The target was an MliC family protein from Sphingomonas daechungensis.

Target sequence: MKSTGCILLSVVCIASVGCETAPPPPPAARTVHFTCENGPPLTVVFEGDTATVTPDGGQAIVLPQAPSGSGFSYMTPQNSLRGKGNDVTWTVGRMVPIQCTVAG

Starting minibinder sequence: SEEEEREELLYILEELSKHFGESYEEIKGVLKKLRGRDLREALRILKRAYRYKKNGDMASFYETAQELFDFIERVAQ

In silico complex, binder last:
């Protein structure tokens, strides 16, 4: 009789829990607050391959990700946010770069 | 007059010079050659930036600085 029908494959049932009919949700945005030496505080939202920089009291600036050897870099021709760890440098046009660190 | 406007432009630019660092001389070279409508527009932008800086509104100051660089790019074309 069917003694080899020992159902030792109960582990396989776990794989069917995933719902593949809908695309996976996008990664959650991450919000980080920075204080700056000679500039306004910044609120930066990192989402996918963009960083949205909002200076306190100012308008949001969307920066696409750029290549970086170490840390991270987001830039347009007019603005950049480059950093590593808790430290970032925010640059507006050709002005002196603004040094910032994670608040708190 | 146009000369008075240029004098005021250059005065304000010098007052803000520490924010431009190494770029100051290049920016000055572009702006001092402006005439007519372009001179008046540059002066208008710099006056707003100067007012924001004096009032401590640094977010508006940097936003206005972006307007200045956009303007410089347009007049250089």
């Amino acid at each position: 009789m069917k003694s080899t029908g020992c159902i030792l494959l109960s582990v396989v049932c776990i794989a069917s829990v995933g719902c593949e009919t809908a695309p996976p949700p996008p990664p959650a945005a991450r919000t980080v607050h920075f204080t700056c030496e000679n500039g306004p505080p910044l609120t930066v939202v990192f989402e996918g391959d963009t960083a949205t920089v909002t200076p306190d009291g100012g308008q949001a600036i969307v920066l696409p990700q750029a290549p970086s050897g170490s840390g991270f870099s987001y830039m347009t021709p007019q603005n950049s946010l480059r950093g590593k760890g808790n430290d970032v440098t925010w640059t507006v046009g050709r002005m002196v770069p603004i040094q910032c660190t994670v608040a708190g | 007059s146009e000369e008075e406007e240029r004098e005021e432009l250059l005065y304000i630019l010098e007052e803000l010079s520490k924010h431009f660092g190494e770029s100051y001389e290049e920016i000055k070279g572009v702006l001092k050659k402006l005439r007519g409508r372009d001179l008046r527009e540059a002066l208008r932008i710099l006056k707003r930036a100067y007012r924001y800086k004096k009032n401590g509104d640094m977010a508006s100051f940097y936003e206005t600085a972006q307007e200045l660089f956009d303007f410089i790019e347009r007049v250089a074309q």

All structures and outcomes described here were computed rather than measured, and real binding may differ.

The A59L swap, in helix 4 of the binder, was computed to be strongly unfavorable, and the starting design remained the baseline. A59 had rested against target P40, P55 and G57, whereas the leucine mutant could not be placed reliably on the target. Proline rings and glycine backbone offer a surface that suits a methyl group, and there was probably too little room for a larger, branched side chain.

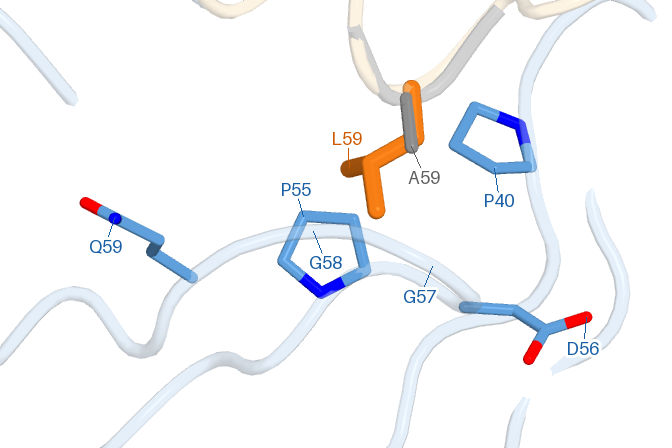
A59L overlaid on the earlier pose, with the old side chain in gray, the new one in orange and target residues, including P40, P55 and G57, in blue. The close-ups each come from a single predicted structure, whose polar contacts are dashed; the text follows the consensus of the predictions, so the two can differ.

H19Y, in helix 1, improved predicted binding and entered the baseline. The histidine had lain against target M95 and formed a main-chain hydrogen bond with target V96. Tyrosine kept that bond but gave up the M95 contact, and binder Y62 lost its contact with target W90. The swap preserved an aromatic ring at this position, but the contacts did not explain the gain.

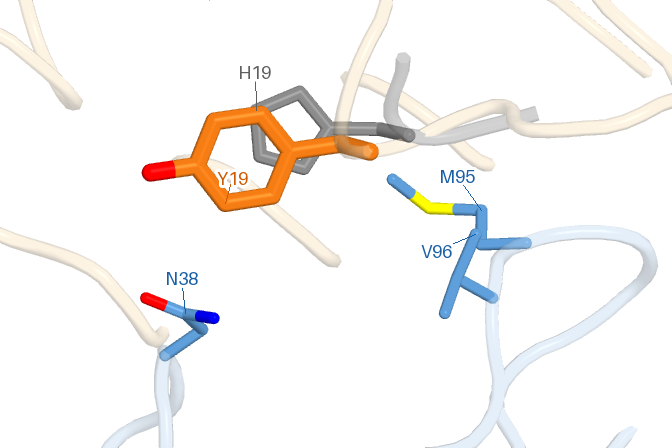
H19Y beside target N38, M95 and V96.

The A65R mutant ranked far lower than the baseline and was dropped. In helix 4, A65 had been one of several binder residues, with F20, F61, Y62 and F69, gathered around target M95. With arginine, the model found no dependable binding mode. A long, charged side chain probably could not fit into this largely nonpolar enclosure without displacing the methionine.

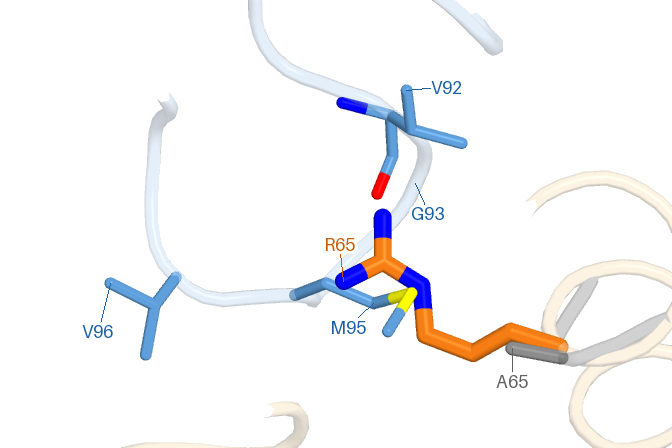
A65R overlaid on the earlier pose, near target V92, G93, M95 and V96.

With F20M/A59L, predicted binding was greatly reduced, and neither swap was kept. F20 in helix 1 had touched target M95, and A59 had sat against target G57; the mutant had no well-defined placement. Because A59L had already been very unfavorable alone, crowding at binder position 59 could account for the result. The effect of trading the rigid F20 ring for a flexible methionine remained unknown.

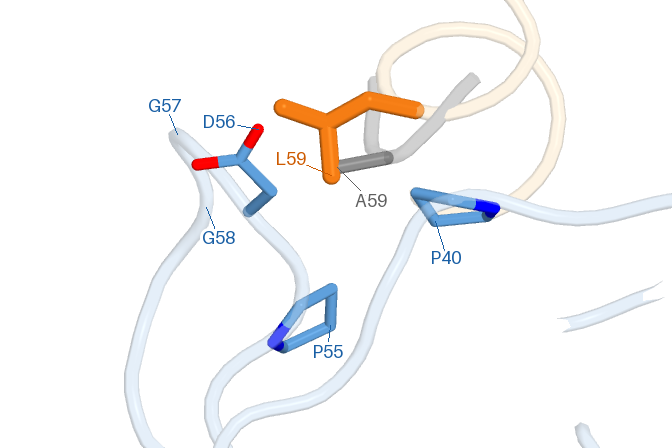
A59L with target P40, P55, D56, G57 and G58.

K47R/Q66L made the design much more likely to bind, by the model, and both swaps were carried forward. Position 47, in helix 3, had no persistent contact with the target as either lysine or arginine. In helix 4, Q66 had only grazed target Q78, V92 and G93, whereas leucine settled against V92. Pairing a nonpolar side chain with valine, in place of a poorly engaged amide, was the likelier source of the gain, although the swaps were not tested separately.

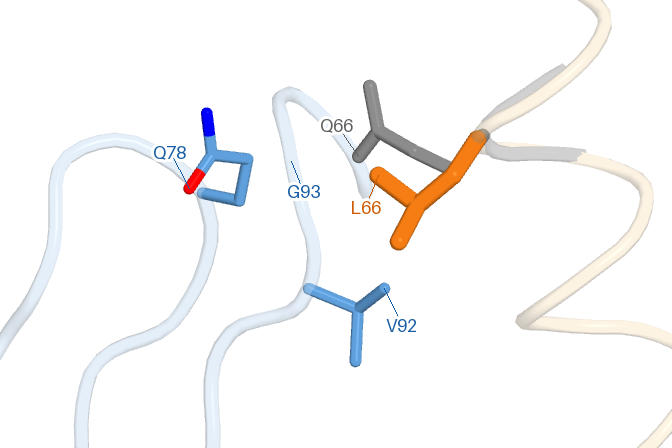
Q66L near target Q78, V92 and G93.

Y19L/M58Y/L66D/F69L was computed to be highly unfavorable and was discarded. In the baseline, Y19 had been hydrogen bonded through its backbone to target V96, while in helix 4, M58 had met target P40, L66 had met V92, and F69 had covered R94 and M95. No reliable complex emerged for the mutant. Placing a charged aspartate against valine was one plausible cause, but any of the four swaps could have contributed.

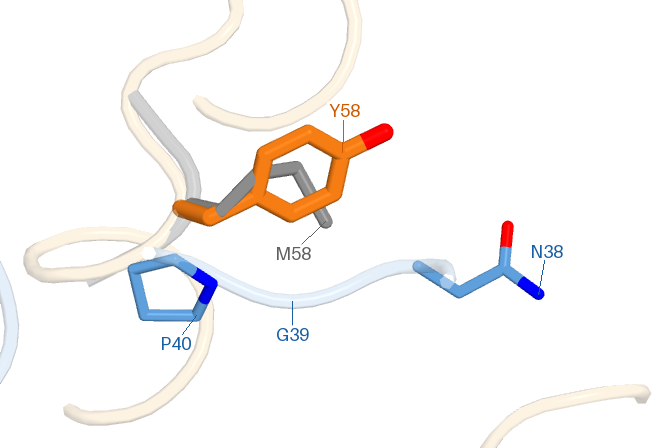
M58Y overlaid on the earlier pose, beside target N38, G39 and P40.

F69N/D70N ranked lower, leaving the baseline as it was. The F69 ring had lain against target R94 and M95; asparagine instead touched G93 and R94 and hydrogen bonded to R94. Binder N70 brushed target Q78, where aspartate had made no lasting contact, and binder Y19 and I27 gained contacts with target M95 and R94, respectively. These additions may not have repaid the loss of the interaction between position 69 and M95, though the pair of swaps left the cause uncertain.

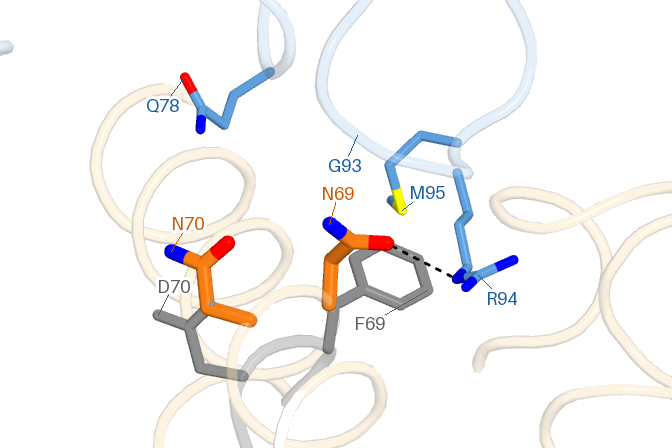
F69N and D70N with target Q78, G93, R94 and M95.

Predicted binding was reduced for A65G/F69N, which was not retained. Glycine kept only a faint contact with target M95, and N69 again exchanged the phenylalanine's contact with M95 for one with target G93 and a hydrogen bond to R94. Binder I27 reached target R94, while binder M58 lost its hold on target P40. Two lower-ranking mutants now shared F69N, which suggested, without isolating it, that asparagine was a poor substitute here.

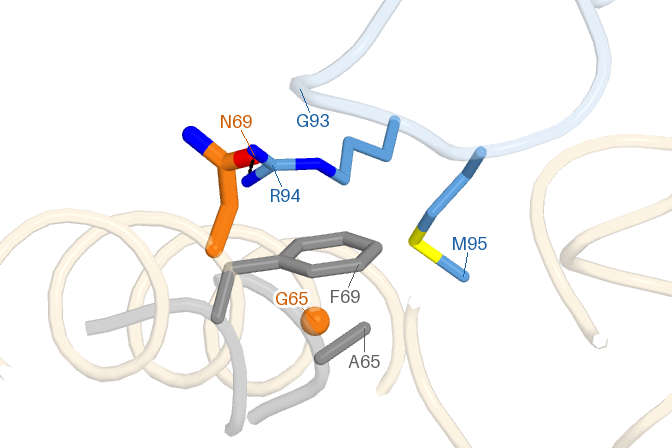
A65G and F69N near target G93, R94 and M95.

K18L, in helix 1, left predicted binding essentially unchanged, and the baseline kept its lysine. K18 had only skimmed target N38 and V96, and leucine skimmed V96 alone. A nonpolar side chain generally helps when it becomes buried, and this position appeared too peripheral for leucine to offer that benefit.

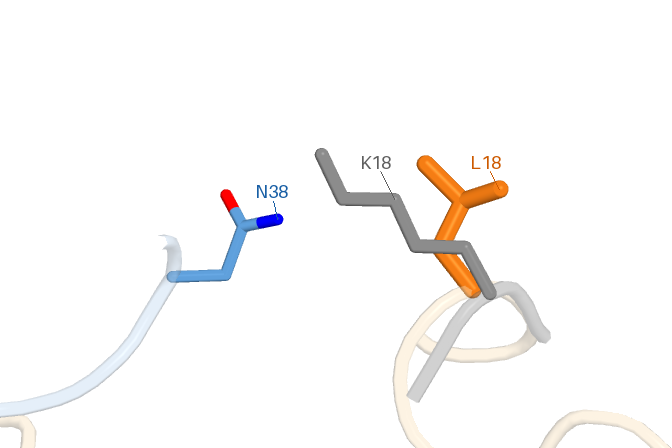
K18L beside target N38.

The Y24K/E41K/A65G/D70N mutant ranked higher and became the baseline. Binder positions 24 (helix 2), 41 (helix 3) and 70 had no stable target contact before or after, and glycine at 65 loosened the contact with target M95. Elsewhere, binder K18 gained a hydrogen bond to target N38, and binder S23 lost one to the backbone of target R94. These changes gave no clear explanation. The shift toward positive charge or a small adjustment of the helices may have mattered, but no single swap could be credited.

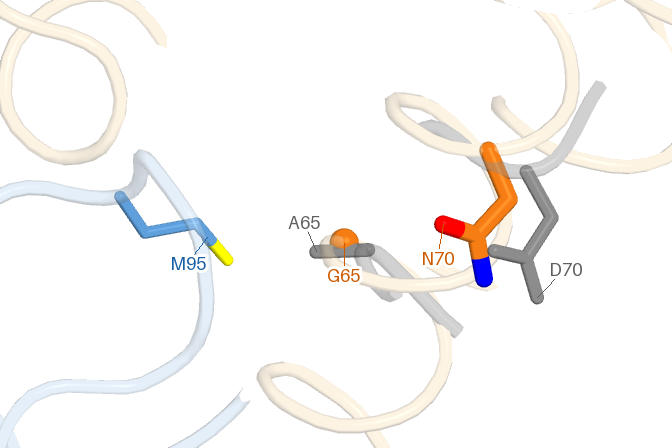
A65G and D70N with target M95.

Y19K/K41E was much less likely to bind, by the model, and was set aside. Y19 had supplied the main-chain hydrogen bond to target V96, and K41 had no regular partner on the target; the mutant could not be docked with confidence. Since K41E merely restored a residue present in earlier baselines, suspicion fell mainly on Y19K. Lysine can make the same backbone bond, so an aromatic ring may have served to hold this part of helix 1 in position.

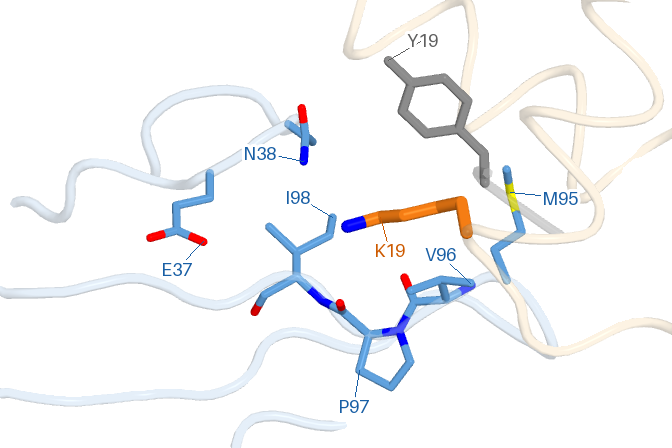
Y19K overlaid on the earlier pose, near target N38, M95, V96 and I98.

G21Y, in the loop between helices 1 and 2, was computed to be unfavorable, and glycine stayed. Tyrosine turned a marginal contact with target V96 into a fuller one, but the hydrogen bond from binder K18 to target N38 disappeared. Glycine allows backbone angles that are costly for other residues, so strain in the turn may have outweighed the added packing.

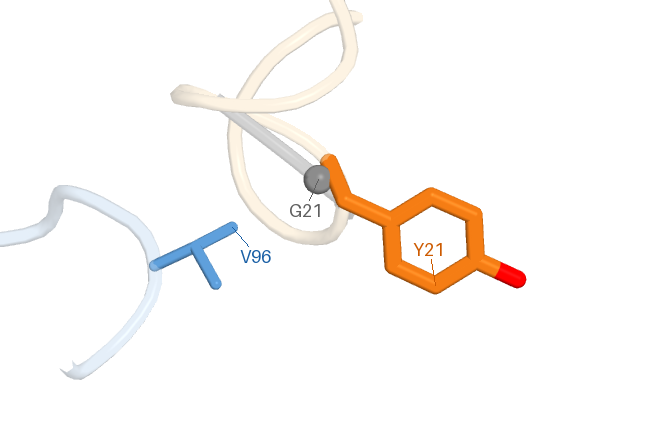
G21Y next to target V96.

The A59S mutant ranked about level with the baseline and was not adopted. Alanine had touched target P40 and G57; serine kept the P40 contact and hydrogen bonded to the backbone of target D56, G57 and G58. Unlike leucine, it was apparently small enough to fit. Its new bonds may only have offset the cost of removing water from the hydroxyl group and the target loop.

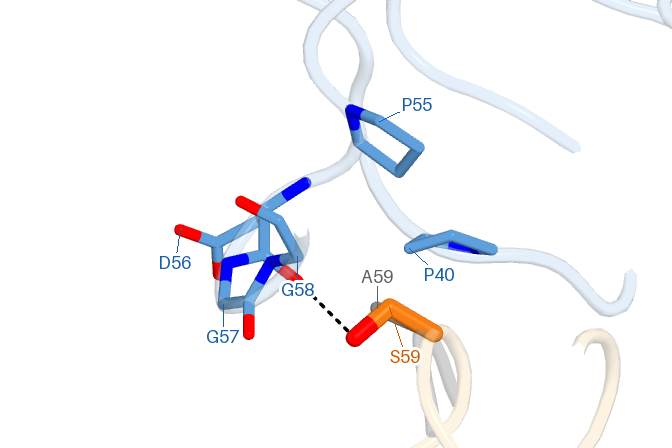
A59S with target P40, P55, D56, G57 and G58.

G65K sharply reduced predicted binding and was rejected. The glycine had been just within reach of target M95, and with lysine the model gave no trustworthy arrangement of the two chains. Together with A65R, this single swap suggested that position 65 had to leave room for the methionine. Both substitutes were long and positive, so size and charge could not be told apart.

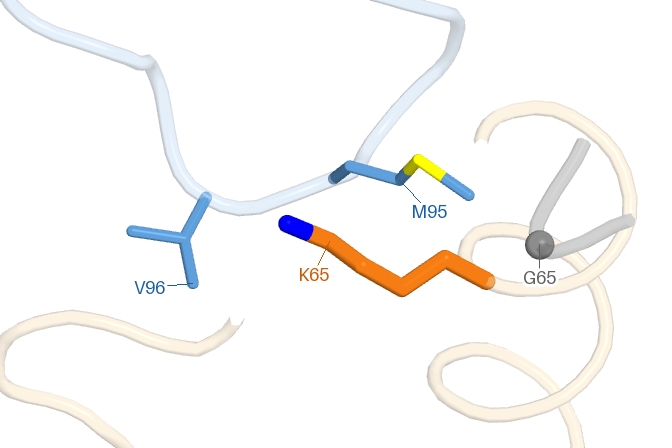
G65K near target M95 and V96.

F20S/E63R ranked far lower, and the baseline stood. F20 had pressed against target M95, while E63 in helix 4 had made only glancing contact with target Q59. The mutant's position on the target was unresolved. Replacing part of the nonpolar wall around M95 with a small, polar serine seemed the more probable cause, although the charge reversal at binder position 63 could not be excluded.

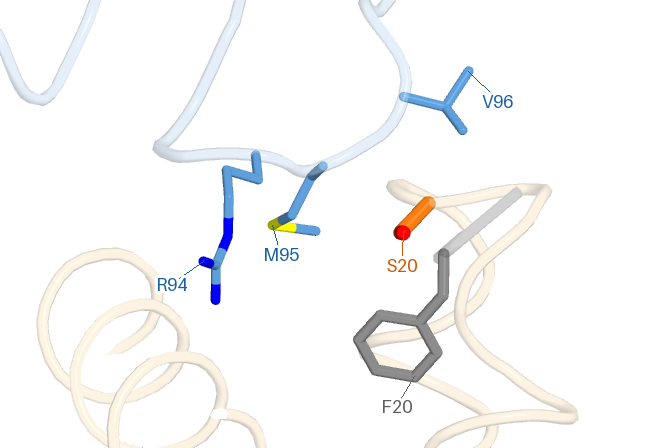
F20S beside target R94, M95 and V96.

For K18E/Y19R/E26R/Y62N, the computed effect was strongly unfavorable, and none of the swaps was kept. Y62 in helix 4 had hydrogen bonded to the backbone of target N38 and nestled among P40, V92, M95 and I98. E26 in helix 2 had formed a salt bridge with target R94, and binder K18 and Y19 had bonded to target N38 and V96, respectively. The mutant yielded no credible complex. Asparagine was probably too small to replace the tyrosine ring, and R26 would be expected to repel R94, but the individual costs were not separable.

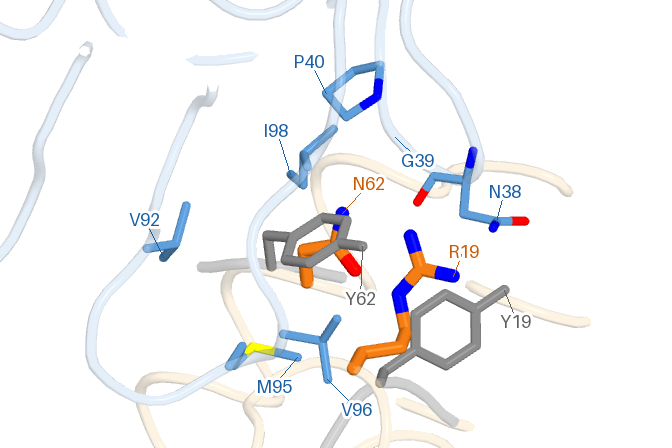
Y62N and Y19R overlaid on the earlier pose, with target N38, P40, V92, M95, V96 and I98.

F69E was computed to be favorable and joined the baseline. Where phenylalanine had leaned on target R94 and M95, glutamate lay along G93 and R94 and hydrogen bonded to the backbone of R94 and M95. Binder S23 also came into contact with target R94, and binder N70 gained a hydrogen bond to target Q78. A carboxylate is well suited to accepting bonds from backbone NH groups, especially near an arginine. This may explain the difference from asparagine, which was shorter, uncharged and had not engaged M95.

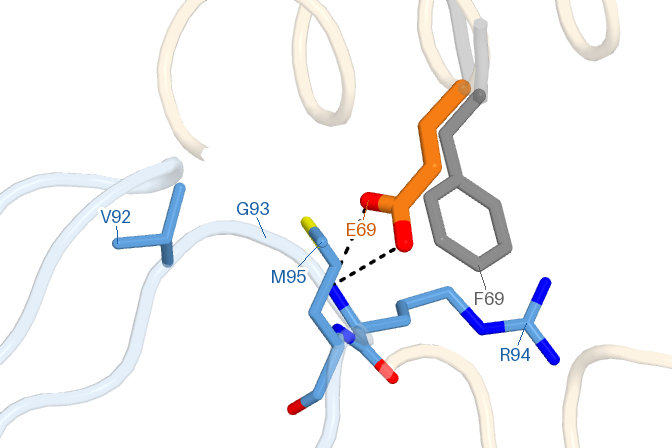
F69E with target V92, G93, R94 and M95.

The model rated F20W/E69W less likely to bind, so F20 and E69 were retained. Tryptophan at 20 preserved the contact with target M95. At 69, it lay against target R94 but lost the G93 contact and the backbone hydrogen bonds to R94 and M95, and binder S23 no longer touched R94. An indole cannot accept hydrogen bonds as a carboxylate does, which made E69W the likelier cause, though extra bulk at 20 may also have counted.

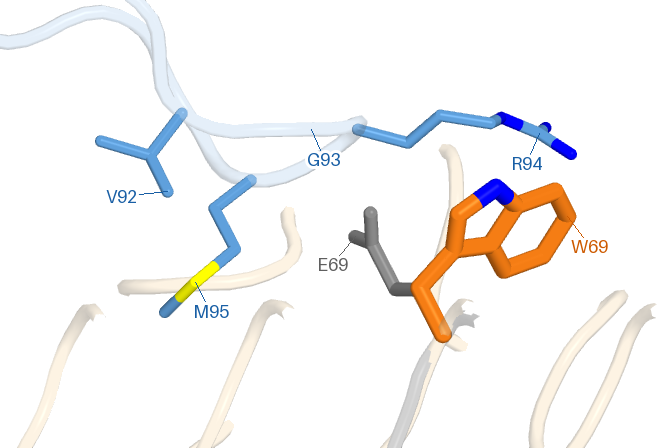
E69W near target V92, G93, R94 and M95.

Y19G/K54Q/M58Y/N70D greatly reduced predicted binding and was not carried forward. Binder Y19, M58 and N70 had engaged target V96, P40 and Q78, respectively, while K54 in helix 3 had no consistent contact. The model could not settle on a placement for the mutant. Glycine may have loosened the backbone that paired with V96, or tyrosine may have crowded P40, but neither swap was tested alone.

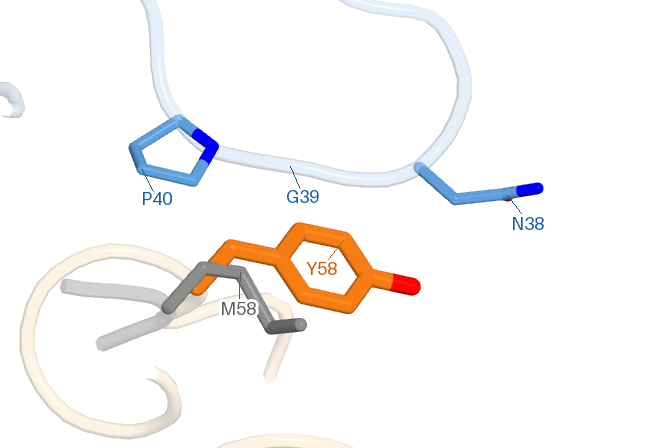
M58Y beside target N38, G39 and P40.

The best design overall was the baseline established by F69E, carrying H19Y/Y24K/E41K/K47R/A65G/Q66L/F69E/D70N. It ranked far higher than the starting design, and its interface was predicted with confidence.

Final minibinder sequence: SEEEEREELLYILEELSKYFGESKEEIKGVLKKLRGRDLRKALRILRRAYRYKKNGDMASFYETGLELENFIERVAQ

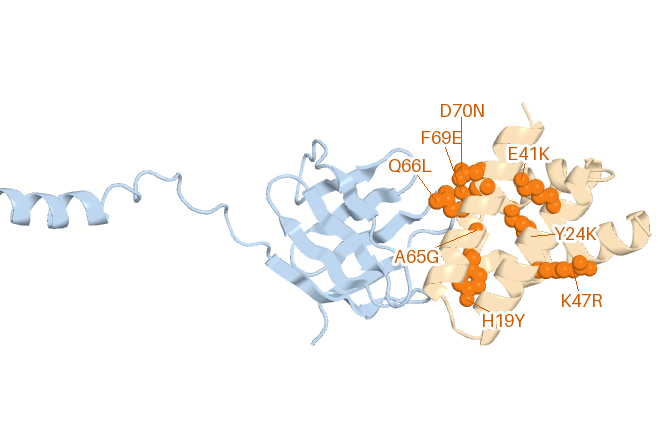
The final complex, with the target in pale blue, the binder in pale orange and the side chains that differ from the start as orange spheres.

Taken together, the predictions favored a binder that surrounded target M95 with aromatic side chains and met the neighboring backbone with hydrogen bonds. Binder F20, F61 and Y62 formed that enclosure, with Y62 also reaching target N38, P40, V92 and I98. Tyrosine was preferred to histidine at binder position 19, whose backbone paired with target V96. Around target R94, the favored design placed acidic residues: E26 for the salt bridge and E69 for the backbone of R94 and M95. It also set nonpolar L66 against target V92, M58 against target P40 and the amide of N70 at target Q78, although those positions were only varied alongside others.

The predictions favored small residues where the chains came close, namely alanine or serine at binder position 59 and alanine or glycine at 65, along with glycine in the loop at 21. The clearest choices to avoid were leucine at 59, arginine or lysine at 65 and, less severely, tyrosine at 21. Combined swaps also argued, less directly, against removing the aromatic rings at 19, 20 or 62, and against asparagine or tryptophan at 69. Added contacts or hydrogen bonds did not by themselves ensure better predicted binding.